# Sequence changes in a nanobody designed against a tail fiber assembly protein

The target is a tail fiber assembly protein from the Enterobacter cloacae complex.

Target sequence: MSERIFFSAKTNGFYPYSLINDYENADTWPEDAVEISERWYSVLLDGLSNGKVICANQDGQPVLSEPPPPTVQELRAINEERKSQLLREIAEEIAPLQDAVELGISTKDEEDSLLEWRRYRVLVNRVDPENPVWPERP

Starting nanobody, numbered sequentially along the chain: QVQLQESGGGLVQAGGSLRLSCAASAAISDLGLVGWYRQAPGKERAAAAAAFSGGSTYAADSVKGRFTISRDNAKNTVYLQMNSLKPEDTAVYYCAAASLTRLRLAYWGQGTQVTVSS

Structure prediction before any mutation:
């Protein structure tokens, strides 16, 4: 028999029965815990990978549902992270090109590429995380 | 926002072991779920193993008994110990996390390649 798994709608937590004594000694075992099958547990994990969310139904059981629309704050955070990631990637592309130019050993192709990546960096830095228009990569 | 950084991937012979690490920019005790998802060539990304804040863990049937997930709250790091590796374990492995309040995988690492040669 596999580990018995419990879910609490109040905490959004999944609890293994093997820890129940530890939780009860600390008076923290959730009173609303409901047992779920190992198969259902697996289904929930797969749904998360497809972008679904785990929510409690009216009986306190964990079910998959469509994600709510992101809040304005969440959208901004997602776009800020994308912007930050792009700027880091651009810096990695620029660094060796810039070294070649500064050392006076650049080729024409490297000089052209540096200008394209620098232009792209300017455009990415101007992206408004609340209303993003993402420029095309060079 | 939580940033996740994977490490520990590489090339290994069948039967070998690897330990993947996922360092988080925020306390992992504040995350409802941290897990490892993998995408093999031509396949959809699928859960390999996960750890929930309540202490429950998950391992896919294909890796049960071979992969073990663990948390180190002091180092804000989640580990995946992969033993008895097989060529079919070859994939990009992604660390992913959900907050305590929204059980949705909102934070993803960049991925680390694991290649198991026969």
């Amino acid at each position: 028999m596999s580990e018995r798994i419990f879910f609490s709608a109040k905490t959004n937590g999944f609890y293994p029965y093997s820890l129940i004594n530890d939780y009860e000694n600390a008076d923290t075992w959730p009173e609303d815990a409901v047992e779920i099958s190992e198969r259902w547990y697996s289904v929930l994990l797969d749904g998360l990978s497809n972008g679904k969310v785990i929510c409690a139904n009216q009986d306190g059981q964990p079910v998959l549902s469509e994600p709510p629309p992101p809040t304005v704050q969440e959208l901004r955070a997602i776009n800020e992270e994308r912007k930050s990631q792009l700027l880091r990637e651009i810096a990695e592309e620029i660094a060796p090109l810039q070294d070649a130019v500064e050392l006076g050993i650049s080729t024409k192709d490297e000089e052209d590429s540096l200008l394209e990546w620098r232009r792209y960096r300017v455009l990415v830095n101007r992206v408004d995380p609340e209303n993003p228009v993402w420029p095309e990569r060079p | 926002q939580v940033q996740l950084q994977e490490s520990g991937g590489g090339l290994v012979q069948a039967g070998g072991s690897l330990r993947l690490s996922c360092a988080a920019s925020a306390a992992i005790s504040d995350l409802g779920l941290v897990g490892w998802y993998r995408q093999a060539p031509g396949k959809e990304r699928a859960a390999a193993a996960a750890a929930f804040s309540g202490g429950s863990t998950y391992a896919a049937d294909s890796v049960k008994g071979r992969f073990t997930i663990s948390r180190d709250n002091a180092k804000n790091t989640v580990y995946l110990q992969m033993n008895s590796l097989k060529p079919e374990d070859t994939a990009v492995y992604y660390c992913a996390a959900a907050s305590l309040t929204r059980l949705r995988l909102a934070y993803w690492g960049q991925g680390t390649q694991v290649t198991v040669s026969s």

All structures and binding outcomes described here come from computation, and none has been measured.

1. The first variant combines L33R in CDR1 with G54A and Y58S in CDR2. In the starting design, which serves as the reference, L33 grazes target L48, the G54 backbone hydrogen-bonds to target Y23, and Y58 packs against target Y41, S42 and L45. The predicted effect is strongly negative, and the reference stands. No reliable pose emerges. A charge beside a leucine, a more restricted backbone and the loss of an aromatic ring are all possible causes.

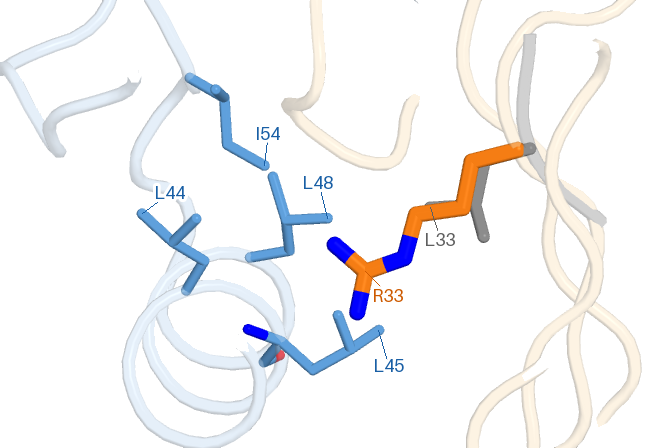
L33R near target L44, L45, L48 and I54, with the variant superimposed on the reference pose (old side chain gray, new side chain orange, target residues blue). Each close-up shows one of several predicted models, with close polar atoms joined by dashes; the text goes by what most predictions agree on, which may be fewer bonds.

2. The changes are D30S, F52W and S56A. D30 has no stable contact, while F52 lies against target F14, Y41 and L45. S56 packs on target F14 and Y15 and hydrogen-bonds to Y41 and the F14 backbone. The modelled interface improves, and this variant becomes the reference. W52 keeps the old contacts, reaches target L48 and I54, and hydrogen-bonds to Y41. A56 loses the bond to Y41, keeps the other contacts and adds target I5, while S30 makes none. The indole plausibly covers this hydrophobic patch more fully while supplying a polar group, although no change is tested alone.

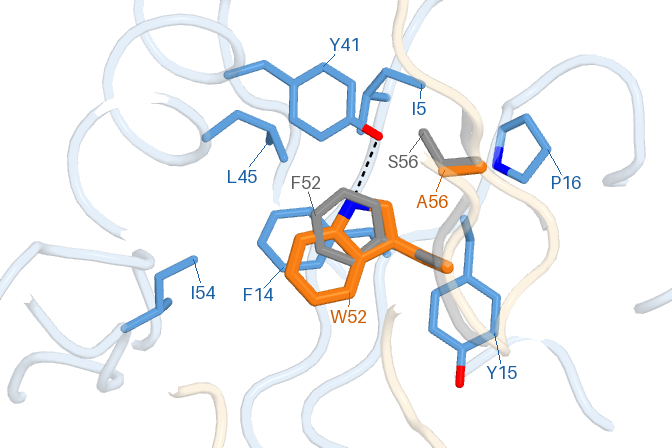
F52W and S56A with target I5, F14, Y15, Y41, L45 and I54.

3. T101S and R102Q both fall in CDR3. T101 only brushes target N12, and R102, which formed a salt bridge with target E74 in the starting design, has no stable contact in the reference. The pair is predicted to be beneficial and is carried forward. S101 still brushes N12 and Q102 finds no steady partner, so the contacts do not explain the gain.

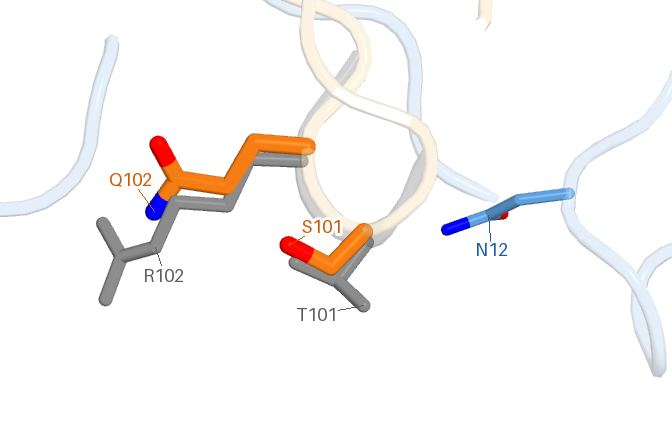
T101S and R102Q near target N12.

4. G55E and T57V alter CDR2, where G55 sits lightly against target F14, P16 and L19 and the T57 backbone hydrogen-bonds to target Y41. The variant is predicted to bind far more weakly and is dropped. It cannot be placed on the target with confidence. Glutamate may be too large and too polar for the space that glycine occupies, but valine could also contribute.

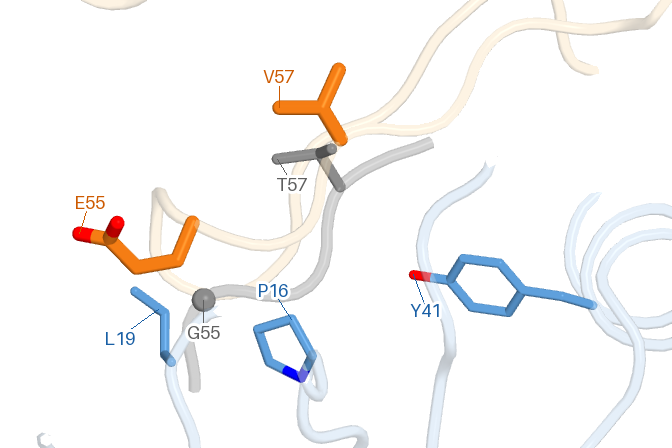
G55E and T57V with target P16, L19 and Y41.

5. This variant carries L33S, A50S and Y58L. L33 grazes target L45 and L48, A50 grazes L45, and Y58 packs on target Y41, S42 and L45, with a hydrogen bond to S42. The modelled interface deteriorates sharply, leaving the reference unchanged. S33 loses contact, S50 still grazes L45, and L58 keeps the packing without the hydrogen bond. Binder G55 gains a backbone bond to target F14, but T57 loses its bond to Y41. Smaller or more polar side chains probably cover target L45 less well.

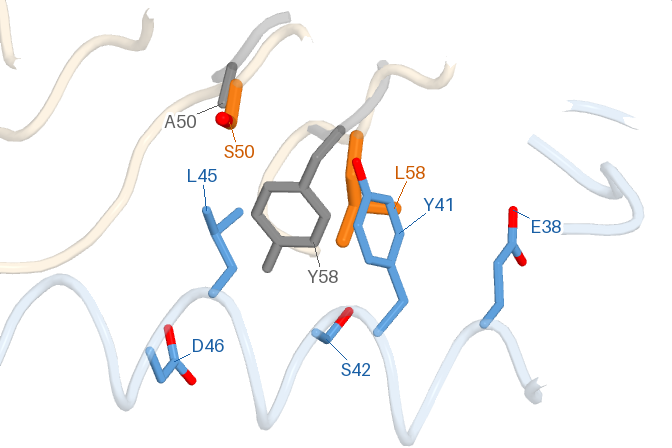
Y58L and A50S with target Y41, S42, L45 and D46.

6. G32A adds a methyl group at a CDR1 position that has no stable contact with the target. The predicted effect is positive, and the variant becomes the reference. A32 makes no steady contact either, but other binder residues shift. L33 now packs on target L45, Y37 hydrogen-bonds to the L45 backbone, and the A47 backbone bonds to target D46, while W52 leaves target L48. Alanine may restrict the loop to a shape that seats these residues better.

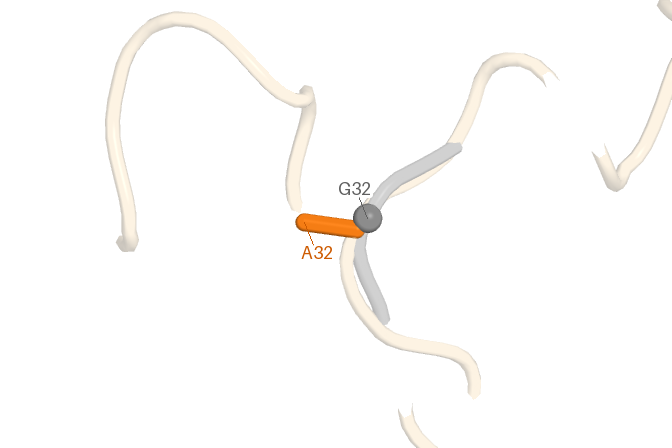
G32A, with no target residue close enough to be drawn.

7. L33S and Y58N replace residues that both pack on target L45, with Y58 also covering target Y41 and S42. The combination is predicted to be strongly deleterious and is not kept. S33 loses contact, and N58 retains only Y41 and L45. Framework hydrogen bonds also disappear, from binder Y37, R45 and A47 to target L45, S49 and D46, respectively. Nonpolar packing on this helix may help hold the framework against it.

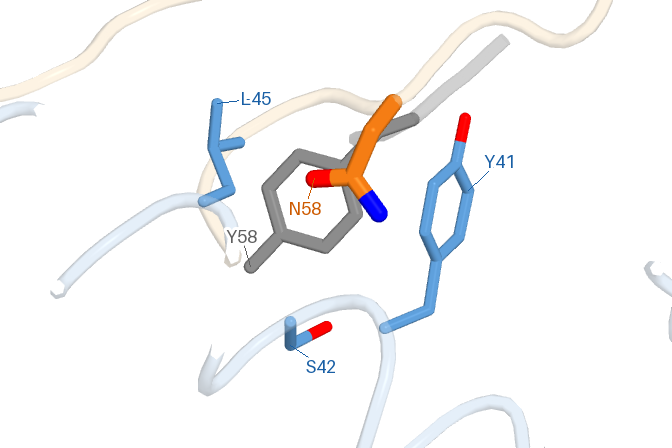
Y58N with target Y41, S42 and L45.

8. R104Q changes a CDR3 residue that packs against target V53. Predicted binding is much weaker, so the reference stands. The nanobody adopts a different pose, in which Q104 skims target I78, N79 and R82. As the only change, it accounts for the loss. Arginine's long side chain may suit the strand at V53, although a role for its charge cannot be excluded.

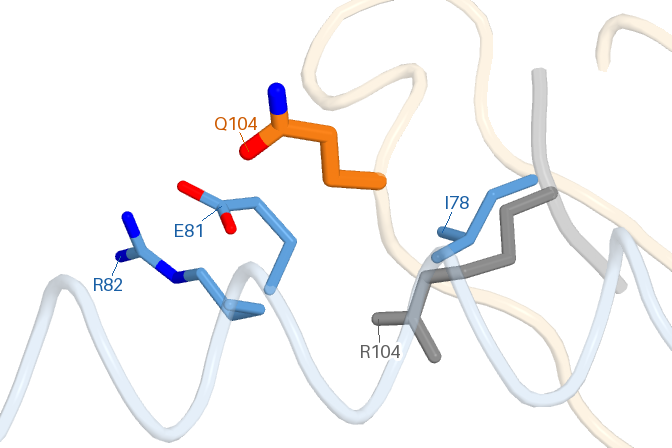
R104Q near target I78, E81 and R82, with the reference superimposed on the variant's pose.

9. G55A is paired with L105T. G55 lightly touches target F14, P16 and L19, and L105 packs on target L48. The modelled interface deteriorates markedly, and neither change is retained. The binder moves, leaving A55 without stable contact and T105 against target R82. Either crowding at position 55 or the loss of leucine-to-leucine packing could destabilize the original pose.

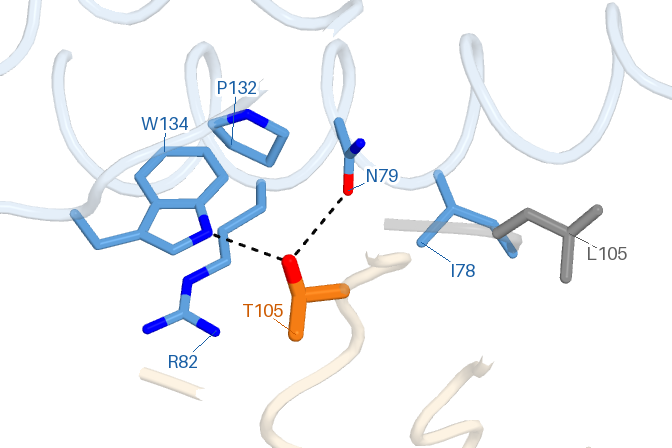
L105T near target I78, N79, R82 and W134, with the reference superimposed on the variant's pose.

10. L31F enlarges a CDR1 residue that has no steady target contact. The predicted effect is strongly negative, and leucine is retained. F31 makes no steady contact either. Binder K64 loses its salt bridge to target E38, and binder D61 leaves its unfavorable position near the same glutamate. The ring may disturb loop packing, but the contacts do not show how.

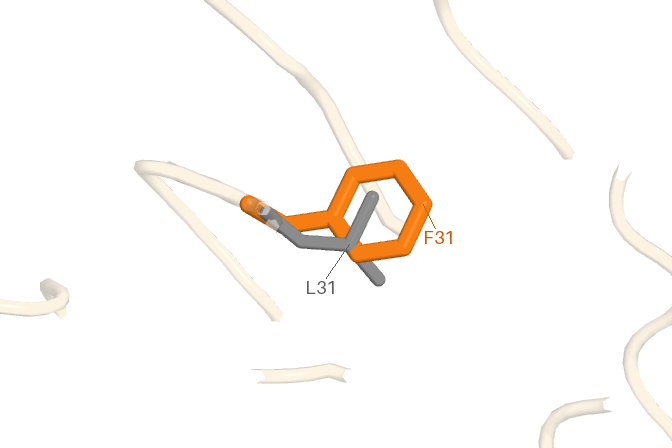
L31F, with the reference superimposed on the variant's pose and no target residue close enough to be drawn.

11. The changes are L33F, G55V and L103Q. L33 packs on target L45, and G55 brushes target F14, P16 and L19. L103 packs on target N12 and I54 and forms a backbone-to-backbone hydrogen bond with I54. The variant is predicted to bind far more weakly and is set aside. In an altered pose, F33 lies on target P69 and P70, while V55 and Q103 lack stable contacts. Glutamine could make the same backbone bond, so its loss may reflect poorer side-chain packing or displacement by the other changes.

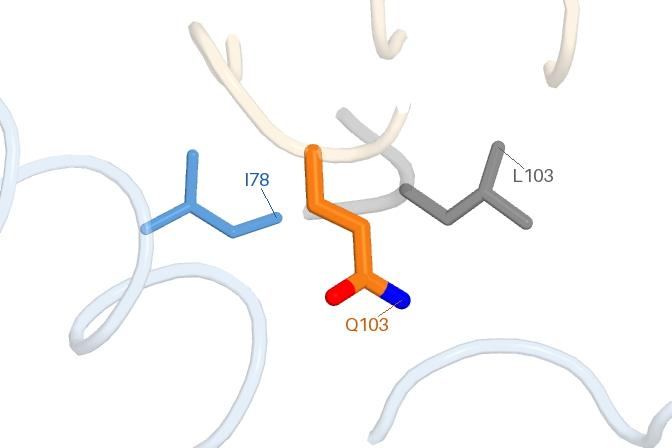
L103Q near target I78, with the reference superimposed on the variant's pose.

12. A56S and Q102R restore starting residues. In the reference, A56 packs on target F14 and Y15, and Q102 grazes target V53 and P68. The reversion is predicted to be strongly deleterious and is discarded. Neither restored residue holds a contact, and binder K64 and D61 both leave target E38. Since S56 did engage the target in the starting design, its fit probably depends on the surrounding sequence.

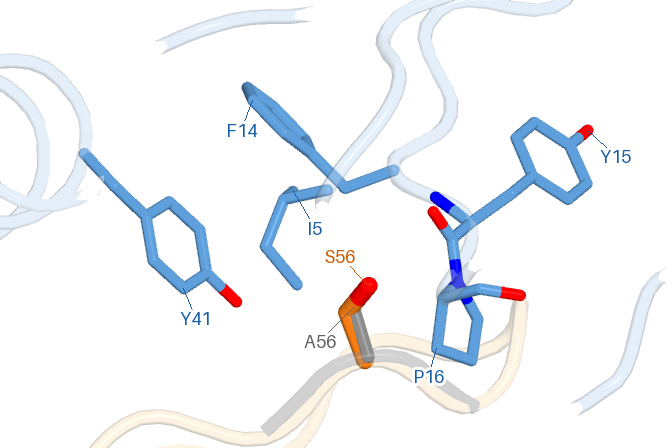
A56S with target I5, F14, Y15, P16 and Y41.

13. Y58N, S101N and R104M are made together. Y58 covers target Y41, S42 and L45, S101 brushes target N12, and R104 rests on target V53. The modelled interface is much poorer, and the reference is kept. The pose changes: N58 hydrogen-bonds to the backbone of target E66 and P67, M104 packs on target I78, and N101 has no steady partner. The displacement recalls variant 8, consistent with a preference for arginine at position 104, though that change is not isolated here.

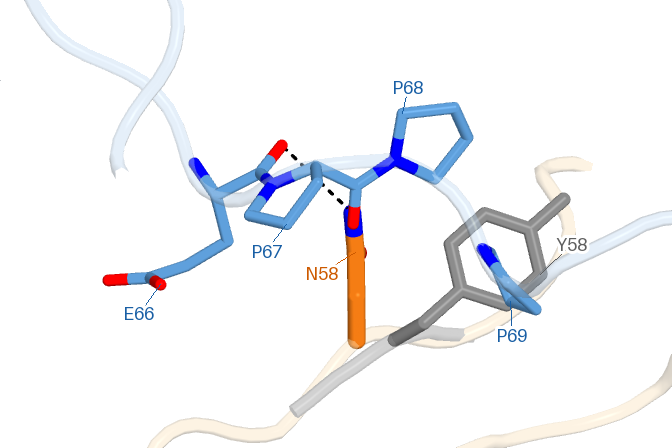
Y58N near target E66, P67, P68 and P69, with the reference superimposed on the variant's pose.

14. This variant combines G55E, Y58H and L105M. G55 lies lightly against target F14, P16 and L19, Y58 packs on target Y41, S42 and L45, and L105 meets target L48. The predicted effect is large and negative, so nothing is carried forward. No dependable pose is found. Histidine and methionine retain some character of the residues they replace, but the shared G55E suggests a common cause with variant 4.

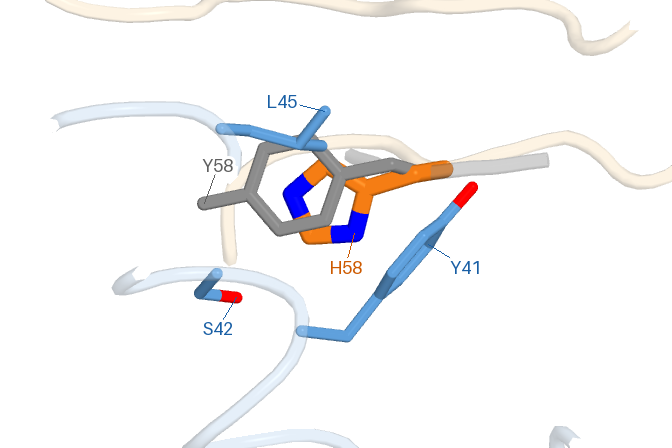
Y58H with target Y41, S42 and L45.

15. Y58N is made alone, replacing the ring that lies across target Y41, S42 and L45. The nanobody is predicted to bind much more weakly, and tyrosine stays. N58 still touches Y41 and L45, and binder W52 regains target L48. However, binder L33 leaves target L45, and binder Y37 and R45 lose their hydrogen bonds. This change is thus sufficient for a large loss, even without the L33S of variant 7. Tyrosine's broad ring probably supports the neighboring contacts along the helix.

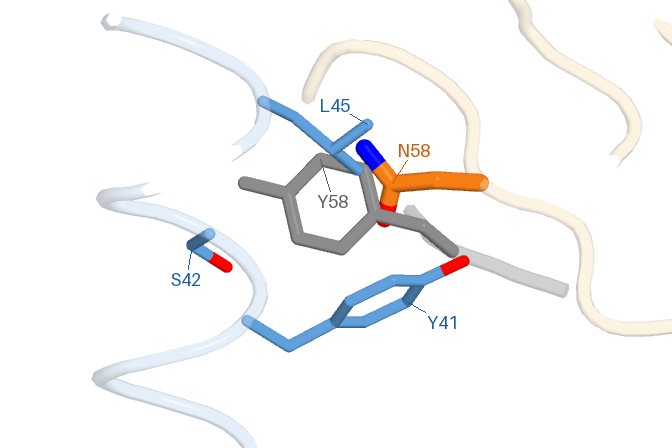
Y58N with target Y41, S42 and L45.

16. G55V and S101N alter residues with only glancing contacts, G55 to target F14, P16 and L19 and S101 to target N12. The modelled interface deteriorates severely, and the variant is dropped. Its placement is unresolved. Every variant that replaces G55 fares poorly, suggesting a need for glycine's small size or backbone freedom, although each also carries other changes.

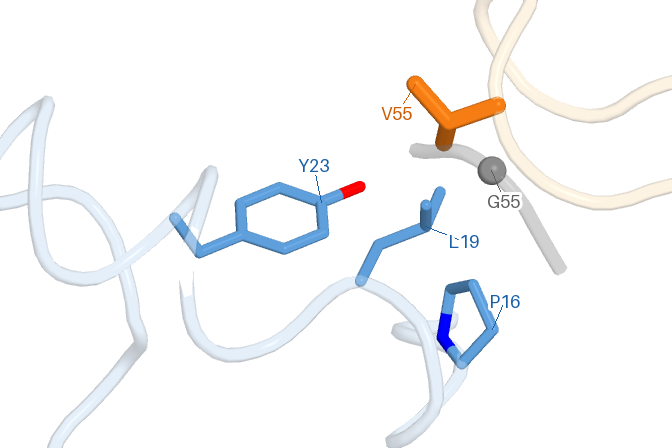
G55V with target P16, L19 and Y23.

17. L33F, L103Y and L105K replace leucines that pack on target L45, on N12 and I54, and on L48, respectively. Together they are predicted to be highly deleterious and are not adopted. The binder relocates, with F33 on target P70 and L75, Y103 on target R82, and K105 against target W134 and the like-charged R82. Bulky rings and a charge may fit the original hydrophobic surface less well than leucine does.

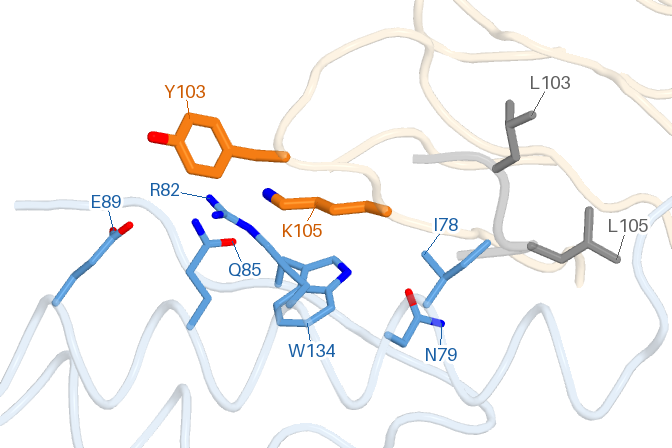
L103Y and L105K near target I78, R82 and W134, with the reference superimposed on the variant's pose.

18. The changes are L33G, T57P and L100D. L33 packs on target L45, the T57 backbone hydrogen-bonds to target Y41, and L100 brushes target N12. The predicted effect is strongly negative, and the reference stands. G33 and D100 lack stable contacts, and P57 only grazes target P16 and Y41. Binder W52 loses its bond to Y41 and exchanges target I54 for L48, while binder S53 and G55 gain backbone bonds to target F14. Proline, which is rigid and has no amide hydrogen, may reshape CDR2, and the new bonds evidently do not offset the combined losses.

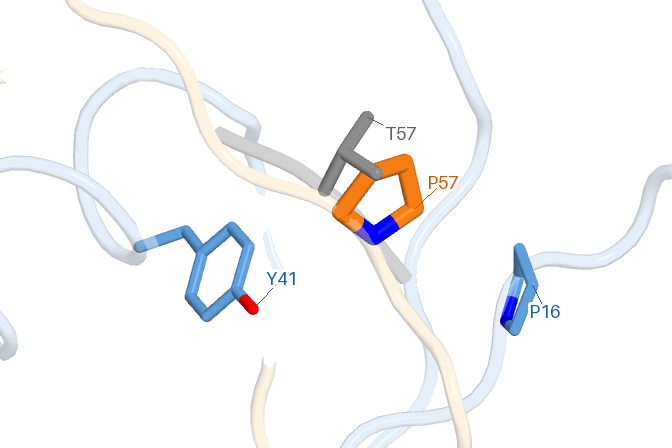
T57P with target P16 and Y41.

The best design overall is variant 6, which carries D30S, G32A, F52W, S56A, T101S and R102Q. Its interface is modelled with confidence, and it is predicted to bind far more tightly than the starting nanobody.

Final sequence: QVQLQESGGGLVQAGGSLRLSCAASAAISSLALVGWYRQAPGKERAAAAAAWSGGATYAADSVKGRFTISRDNAKNTVYLQMNSLKPEDTAVYYCAAASLSQLRLAYWGQGTQVTVSS

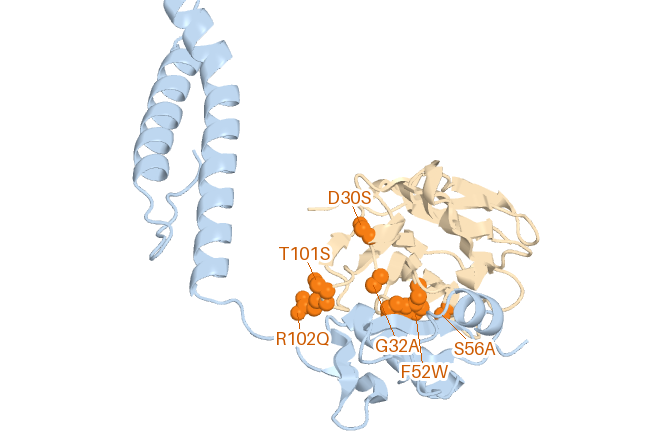
The final complex, with the target in pale blue, the binder in pale orange and the side chains that differ from the start as orange spheres.

The predictions favor a binder that covers the target helix bearing Y41, L45 and L48 and the adjoining strands at F14 and I54. On the binder, this means tryptophan at 52, tyrosine at 58, alanine at 56 and leucine at 33, 103 and 105, with arginine at 104 against target V53. Hydrogen bonds from binder Y37, R45, A47, G54, T57 and L103, and the salt bridge from K64 to target E38, support this packing. Alanine at 32 and leucine at 31 are preferred despite making no stable contact. Single changes support the choices at 31, 32, 58 and 104, while the others rest on combinations. The predictions argue against adding a side chain at 55, shrinking Y58, replacing R104, placing proline at 57, or exchanging the interface leucines for polar, charged or aromatic residues.